Q: What chemical problem does a binder face on this Drosophila carboxypeptidase activation peptide domain-containing protein?

A: The site mixes aromatic and aliphatic side chains with polar groups. A binder has to cover the oily parts without stranding hydrogen-bonding groups away from water. All the complexes here are computer models, so the binding outcomes are predictions rather than measurements.

Q: The target sequence is: MRFVFVIILLTVQYTASIPNGFQKPTRYDNFPVYKVYITNPEQRNIINSLLNNTNMYNLWHNGQREMHIMVNPKELQNFKRIVKQEGWLIELLIPNVQAYVVV

The starting design, an 89-residue minibinder, is: MSDLEIVEEFIDYLIDKTDDEELKKKLKQLKEKIKELGEEDLEELAKTAKRLRKKPVNITIAGFFIFVIKQKLAQRAARKAEEEEEEEQ

Predicted structure:
Amino acid sequence: MRFVFVIILLTVQYTASIPNGFQKPTRYDNFPVYKVYITNPEQRNIINSLLNNTNMYNLWHNGQREMHIMVNPKELQNFKRIVKQEGWLIELLIPNVQAYVVV
Amino acid sequence: MSDLEIVEEFIDYLIDKTDDEELKKKLKQLKEKIKELGEEDLEELAKTAKRLRKKPVNITIAGFFIFVIKQKLAQRAARKAEEEEEEEQ
């Protein structure tokens, strides 16, 4: 029950709040996917905080020692700033999601 | 084959090709949940599955397909909740 309501509120708010001329992306042009190597629990807390913003961050895989995260290019500068500030080890898995799935 | 059967077969294919137990568990869960999707969503998933089938299977392909399914399930859940509120008037 509570999980279903949370999903509904997030999806409804996301879709209902898009103004005319500003639309939810239907394409993933230049959306990268990064592998983040997980070395401590505090790192997960920060990443989970980022994942709360589903317009900007989307989880593709949640492993014990790694997470795969798709990042909106509009957020990429901020993501890279956080990576550098926190000293995270990352690896680019997909440079452009749209190109990866079209073929 | 129906679009549902195409999507189910691709999920089974992904399950067979991965050794990641958490990924298998997620795929098995989604295989049951996709039965709730409408014809249009299943058609889109089937087209995506056919396209992805041409690529070597890896954890990233499975991750992408799971992401697309979860987006469609979330959108459907939002529509159903809206419909239930209207009926309760």
């Amino acid at each position: 029950m509570r999980f279903v309501f949370v999903i509904i509120l997030l999806t409804v708010q996301y879709t209902a709040s898009i103004p005319n001329g500003f639309q939810k992306p239907t394409r993933y042009d230049n959306f990268p996917v990064y592998k983040v190597y997980i070395t401590n629990p505090e790192q997960r807390n920060i990443i989970n905080s980022l994942l709360n913003n589903t317009n900007m961050y989307n989880l593709w895989h949640n492993g014990q020692r790694e997470m795969h995260i798709m990042v909106n290019p509009k957020e990429l500068q901020n993501f890279k700033r956080i990576v550098k500030q926190e000293g995270w080890l990352i690896e680019l898995l997909i440079p452009n999601v749209q190109a990866y799935v079209v073929v | 084959m129906s679009d549902l059967e195409i999507v189910e077969e691709f999920i089974d294919y992904l399950i067979d090709k991965t050794d990641d137990e958490e990924l298998k568990k997620k795929l098995k869960q989604l295989k049951e949940k996709i039965k709730e999707l409408g014809e249009e969503d299943l058609e889109e998933l089937a087209k995506t599955a056919k396209r992805l089938r041409k690529k070597p299977v890896n954890i990233t392909i499975a991750g992408f397909f799971i992401f697309v399914i979860k987006q469609k399930l979330a959108q459907r859940a939002a529509r159903k909740a809206e419909e239930e509120e209207e009926e309760e008037q």

Each mutant is compared with the baseline, the best design so far. What does F67E do?

A: It is predicted to be damaging. In the binder's fourth helix, an aromatic ring gives way to a carboxylate, which is costly to bury. Neither the start nor the mutant can be placed reliably on the target, so no particular contact can be blamed.

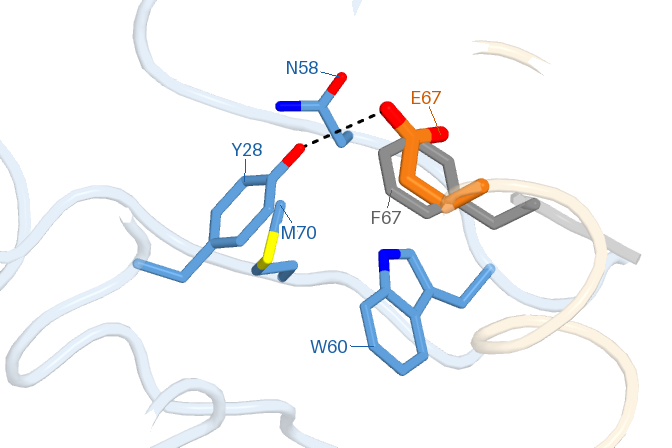
F67E near target Tyr28, Asn58, Trp60 and Met70, with the old side chain gray, the new one orange and target residues blue. In every panel, a dashed line is a polar contact in that particular model; some don't hold up in repeat predictions, and the text doesn't count them.

Q: What about A77L, farther along that helix?

A: The mutation is predicted to be tolerated. Leucine adds nonpolar bulk, but the binder's placement stays uncertain and the start remains the baseline.

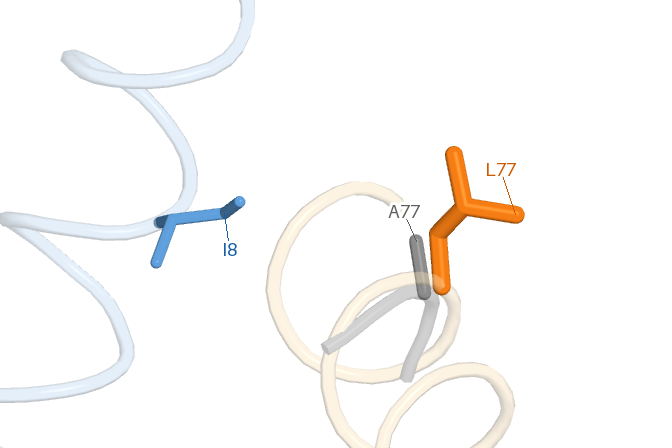
A77L, shown with target Ile8.

Q: And I59N, I61K, A74K and E86G together?

A: Predicted affinity is lower. All lie in the fourth helix, where two isoleucines become polar, an alanine gains a charge and a glycine may loosen the helix. Without a dependable model of the complex, their effects cannot be separated.

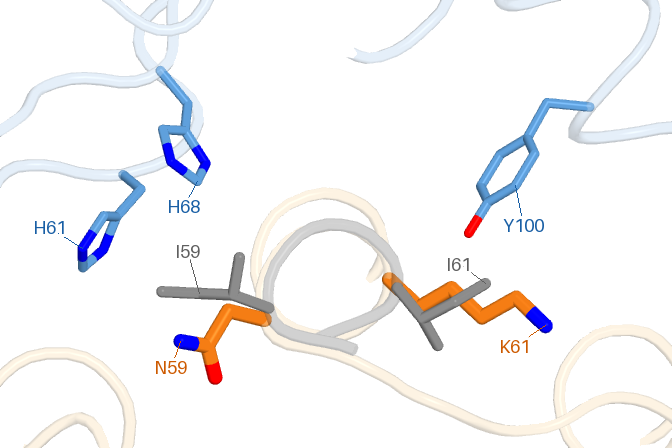
I59N and I61K, with target His61, His68 and Tyr100.

Q: How does I59V fare?

A: The modelled interaction is about the same. Valine is one carbon shorter than isoleucine but still branched and nonpolar, which may be why little changes. The binding mode remains unresolved.

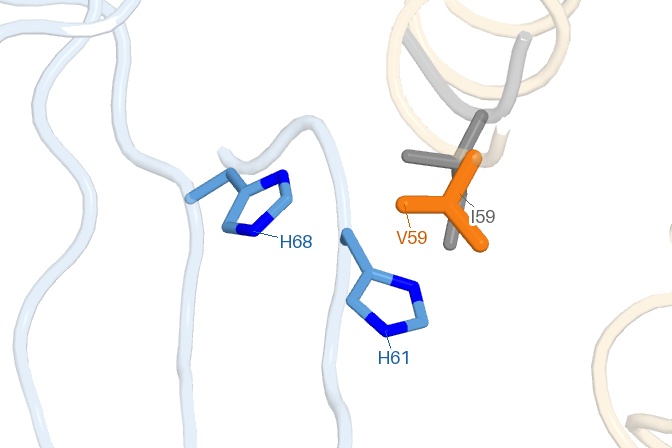
I59V beside target His61 and His68.

Q: What happens with F64W?

A: The modelled interaction gets weaker. Tryptophan may be too bulky for this spot on the fourth helix, though neither version docks clearly enough to show a clash.

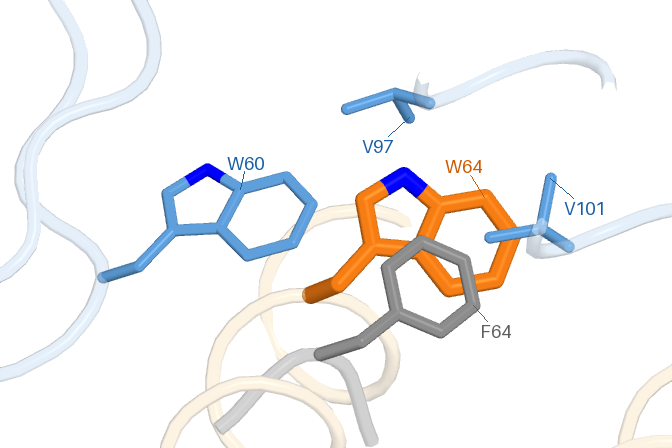
F64W among target Trp60, Val97 and Val101.

Q: What does F67D do?

A: Predicted affinity falls, again with no trustworthy contacts to inspect. Both acidic replacements do worse than phenylalanine, suggesting that binder position 67 prefers a nonpolar ring to a negative charge.

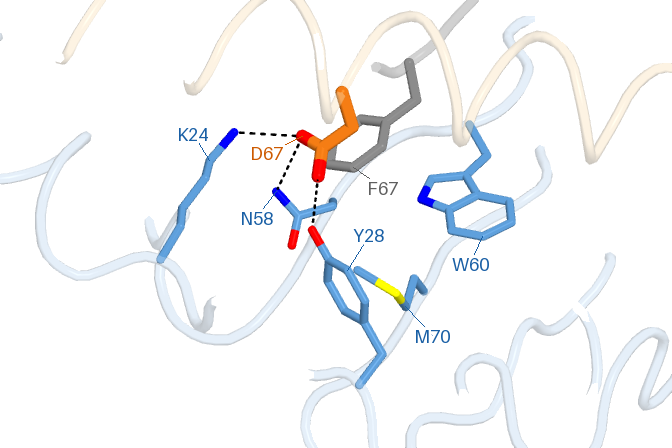
F67D with target Lys24, Tyr28, Asn58, Trp60 and Met70.

Q: And N58L, in the loop before the fourth helix?

A: It is predicted to be damaging. Asparagine can cap the start of a helix with a hydrogen bond and leucine cannot, so the cost might lie within the binder. The uncertain complexes offer no explanation.

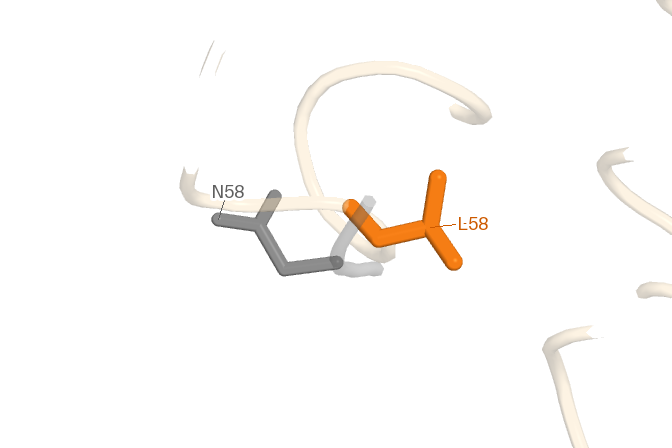
N58L, with the old binder laid onto the new pose and no target residue near enough to draw.

Q: What comes of V68M?

A: The modelled interaction gets stronger, and the binder now takes a credible position on the target. Met68 itself makes no consistent contact there, so contacts do not explain the gain. Methionine suits a helix better than valine does and may steady the fourth one. This mutant becomes the baseline.

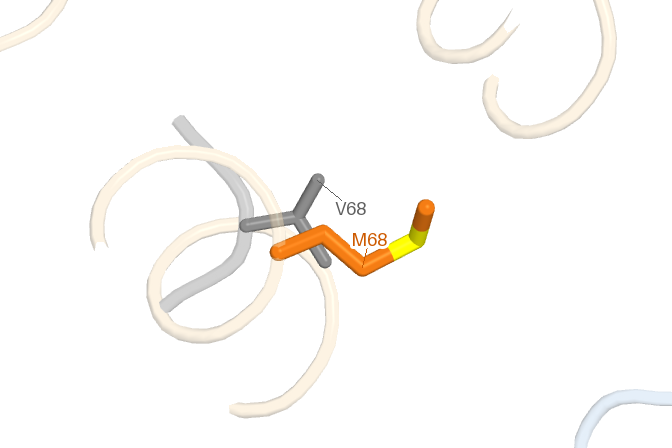
V68M, with no target residue close enough to be drawn.

Q: How does K55L compare with that baseline?

A: Predicted affinity is lower. Binder Lys55, in the loop before the fourth helix, hydrogen-bonds to the backbone of target Tyr100. Leucine's side chain cannot, and the mutant has no reliable placement. The loss could reflect that bond, or the lysine's reach and charge more generally.

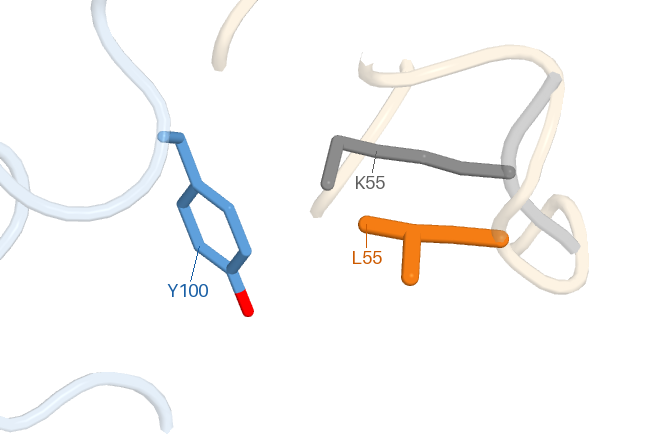
K55L next to target Tyr100.

Q: What about I59N by itself?

A: The modelled interaction gets much weaker. Binder Ile59 rests against target His61 and His68, and with asparagine the docking becomes uncertain. This baseline's arrangement probably relies on nonpolar contact with those rings.

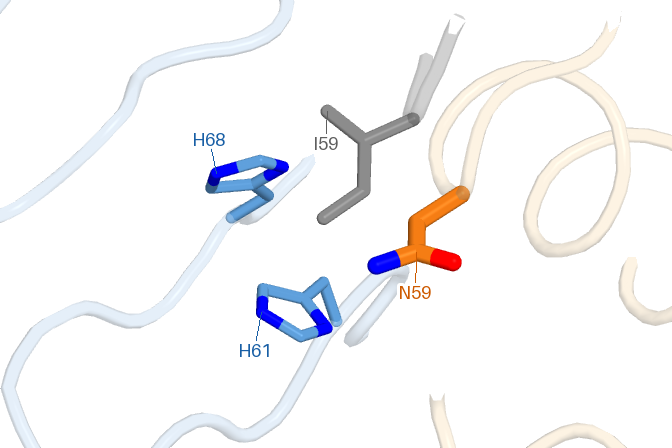
I59N with target His61 and His68.

Q: And E44A, in the third helix?

A: It is predicted to be tolerated. Neither side chain holds a lasting contact with the target, but the binder shifts. Its Phe64 meets target Tyr100 and its Gln71 hydrogen-bonds to Tyr28, while Arg51 and Lys55 lose their bonds to the backbone of target Val101 and Tyr100. These changes seem to cancel, and the baseline stays.

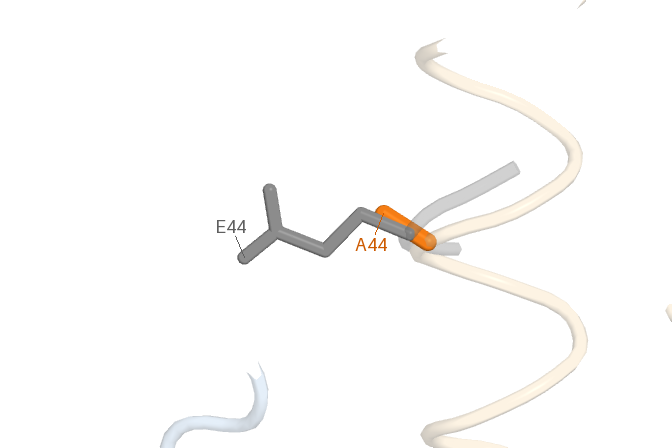
E44A, with no target residue within drawing range.

Q: What does V57D do?

A: Predicted affinity drops, and the binder's position becomes doubtful. Its loop residue Val57 has no persistent target contact to lose, so the cause is unclear. A new charge may disturb the loop.

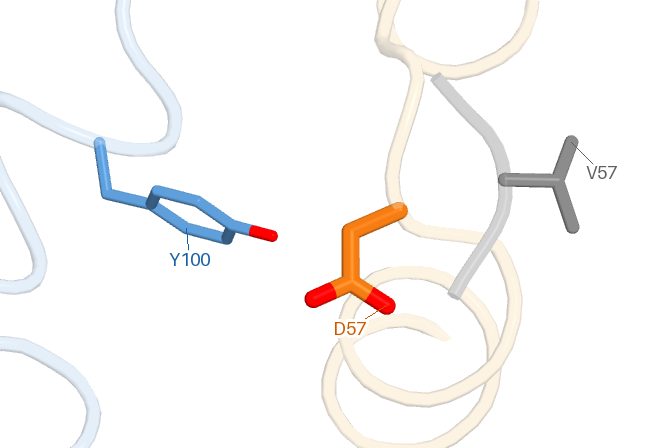
V57D near target Tyr100, with the mutant laid onto the earlier design's pose.

Q: What happens when E22A, R51F, K55I and T60I are combined?

A: The set is predicted to be very damaging, leaving no convincing complex. In the baseline, binder Glu22 in the second helix only grazes target Asn62. Arg51 in the third helix hydrogen-bonds to the backbone of target Val101, Lys55 to that of Tyr100, and Thr60 in the fourth helix also bonds to Tyr100. None of the new side chains can form such bonds, a plausible cause, though no single mutation is isolated.

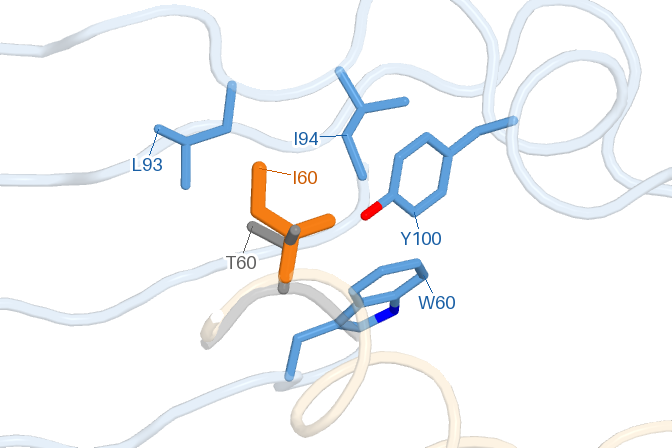
T60I with target Trp60, Leu93, Ile94 and Tyr100, the mutant laid onto the earlier design's pose.

Q: And E22Q, R51K, K55A and T60I?

A: Predicted affinity is far lower here too, and the placement is again unreliable. Keeping binder position 22 polar and position 51 positive is not enough. Both sets remove Lys55 and the Thr60 hydroxyl, so those are suspects, but lysine may also be a poor substitute for Arg51.

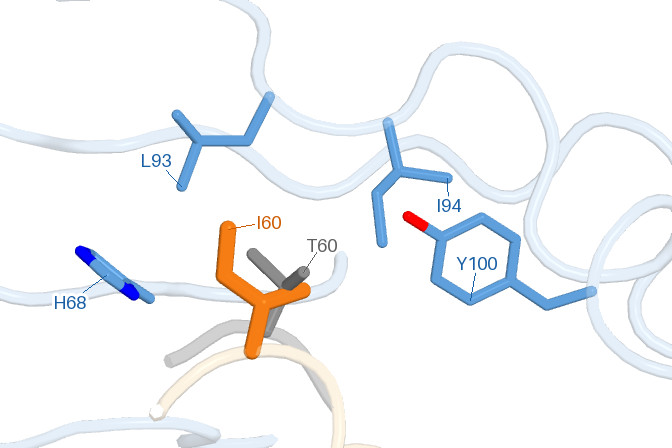
T60I with target His68, Leu93, Ile94 and Tyr100.

Q: How does F64L fare?

A: The modelled interaction gets much stronger. Binder Phe64 lies against target Trp60 and Val101, and leucine keeps both while adding Tyr100. The binder resettles, bringing its Glu44, Lys47 and Thr48 against target Val103, Val102 and Val101, respectively. Lys55 gives up its backbone bond to Tyr100 and Ile59 leaves His68, so neither contact is indispensable.

Since tryptophan does worse at position 64, a smaller nonpolar side chain probably lets the surfaces fit more closely. F64L joins V68M in the baseline.

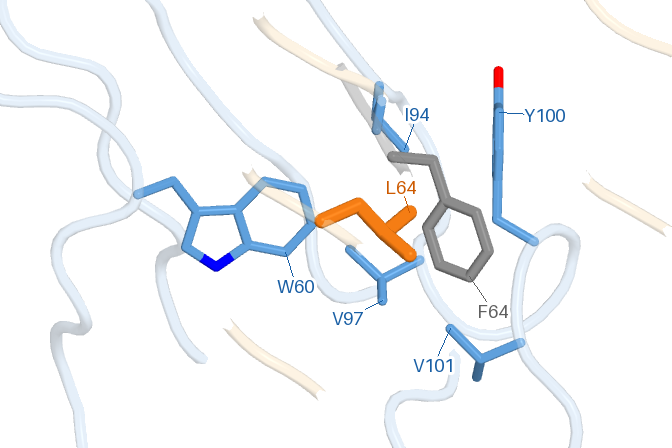
F64L among target Trp60, Ile94, Val97, Tyr100 and Val101.

Q: What about E44A, I59N, I66A and Q75E together?

A: The combination is predicted to be advantageous. Binder Ala44 touches target Val102 as well as Val103, which glutamate already reaches. Asn59 stays against target His61 and adds a hydrogen bond that isoleucine cannot make. Where Gln75 has no regular partner, Glu75 in the fourth helix hydrogen-bonds to target Thr26, including its backbone. Position 66 has no stable target contact either way.

The binder also shifts, so its loop residue Asp20 meets His61 and hydrogen-bonds to it and to the backbone of target Asn62. No one mutation can take the credit, and all four enter the baseline. I59N alone is predicted to be very damaging in an earlier baseline, so its effect appears to depend on its surroundings.

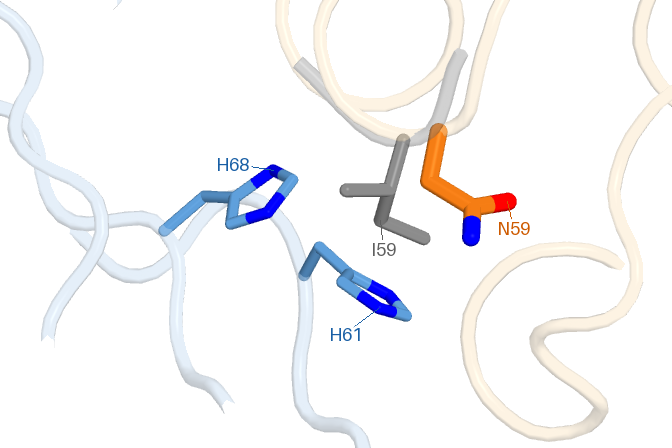
I59N with target His61 and His68, the old binder laid onto the new pose.

Q: What does R79V do?

A: Predicted affinity is essentially unchanged. Binder Arg79, late in the fourth helix, leans on target Gln23, whereas valine just brushes Phe22. This outlying contact seems to matter little, and the baseline keeps arginine.

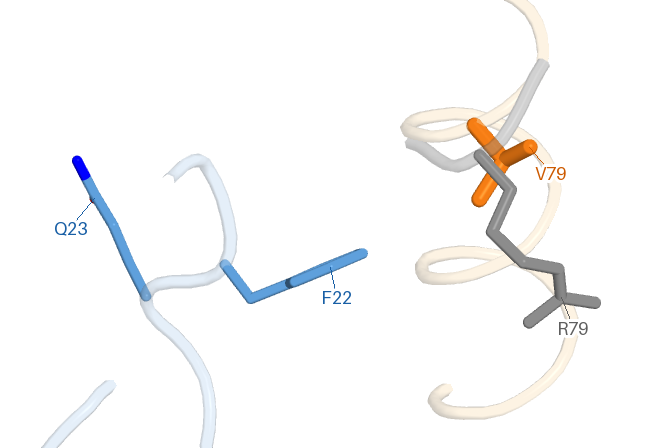
R79V with target Phe22 and Gln23.

Q: And A44S, K47I, T48L and N59V?

A: The modelled interaction gets far weaker. On the binder's third helix, Ser44 loses alanine's contacts with target Val102 and Val103, and Ile47 touches Val103 where lysine touches Val102. Leu48 still meets Val101 but lacks threonine's hydrogen bond to the Val102 backbone. Val59 stays against target His61 without asparagine's hydrogen bond.

As the binder moves, its Arg51 switches from the backbone of Val101 to that of Val102, Lys55 leaves Tyr100, and Lys72 loses its bond to the Val103 backbone. The grip on the target's tail seems to slip out of register, though the blame cannot be divided among the mutations.

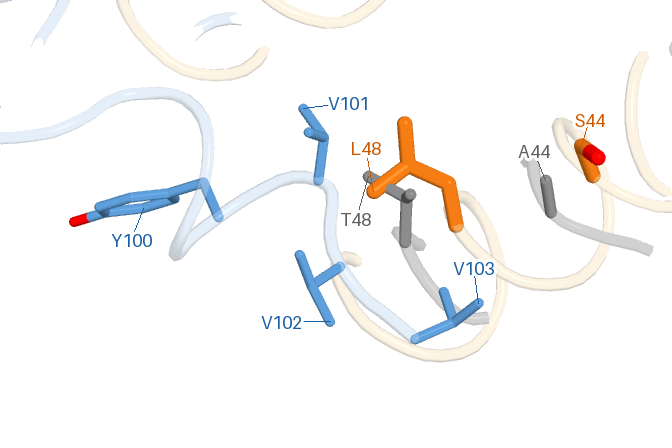
T48L and A44S beside target Tyr100, Val101, Val102 and Val103.

Q: Which design is best overall?

A: The one carrying E44A, I59N, F64L, I66A, V68M and Q75E. Its predicted affinity is far higher than the start's, and its interface is modelled with confidence.

Its sequence is: MSDLEIVEEFIDYLIDKTDDEELKKKLKQLKEKIKELGEEDLEALAKTAKRLRKKPVNNTIAGLFAFMIKQKLAERAARKAEEEEEEEQ

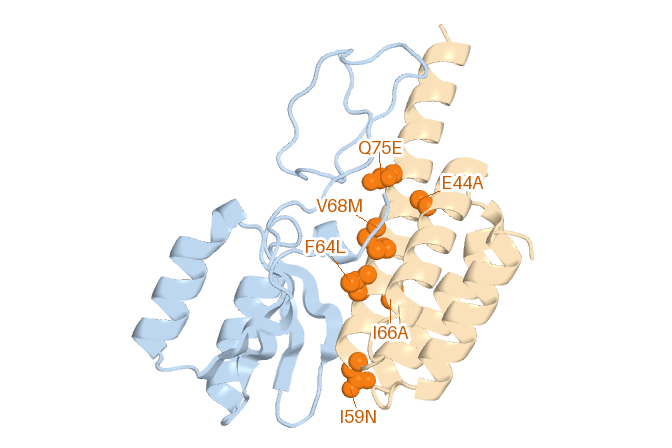
The whole final complex, with the target pale blue, the binder pale orange and side chains that differ from the start as orange spheres.

Q: So what does this target want from a binder?

A: The predictions favor a nonpolar center on the fourth helix. Binder Leu64 fits against target Trp60, Tyr100 and Val101, and Phe67 covers Tyr28, Asn58, Trp60 and Met70. Met68 now reaches Tyr28 and Val101, while Leu52, Lys55 and Ile61 flank Tyr100.

Along the target's tail, they favor close fit combined with backbone hydrogen bonds. Small Ala44 and long Lys47 lie against the valines, while binder Thr48 bonds to Val102, Arg51 to Ala99 and Val101, and Lys72 to Val103. Elsewhere, polar side chains find partners: binder Asp20 and Asn59 with target His61, Glu75 with Thr26, and Thr60 with His68 while also touching Trp60, Leu93 and Ile94. Many of these preferences rest on modelled contacts or grouped mutations alone.

The predictions argue against acids at binder positions 57 and 67, large rings at 64, leucine at 55 or 58, and replacing several hydrogen-bonding side chains with nonpolar ones at once. At position 59, the favored chemistry appears to depend on how the rest of the binder sits.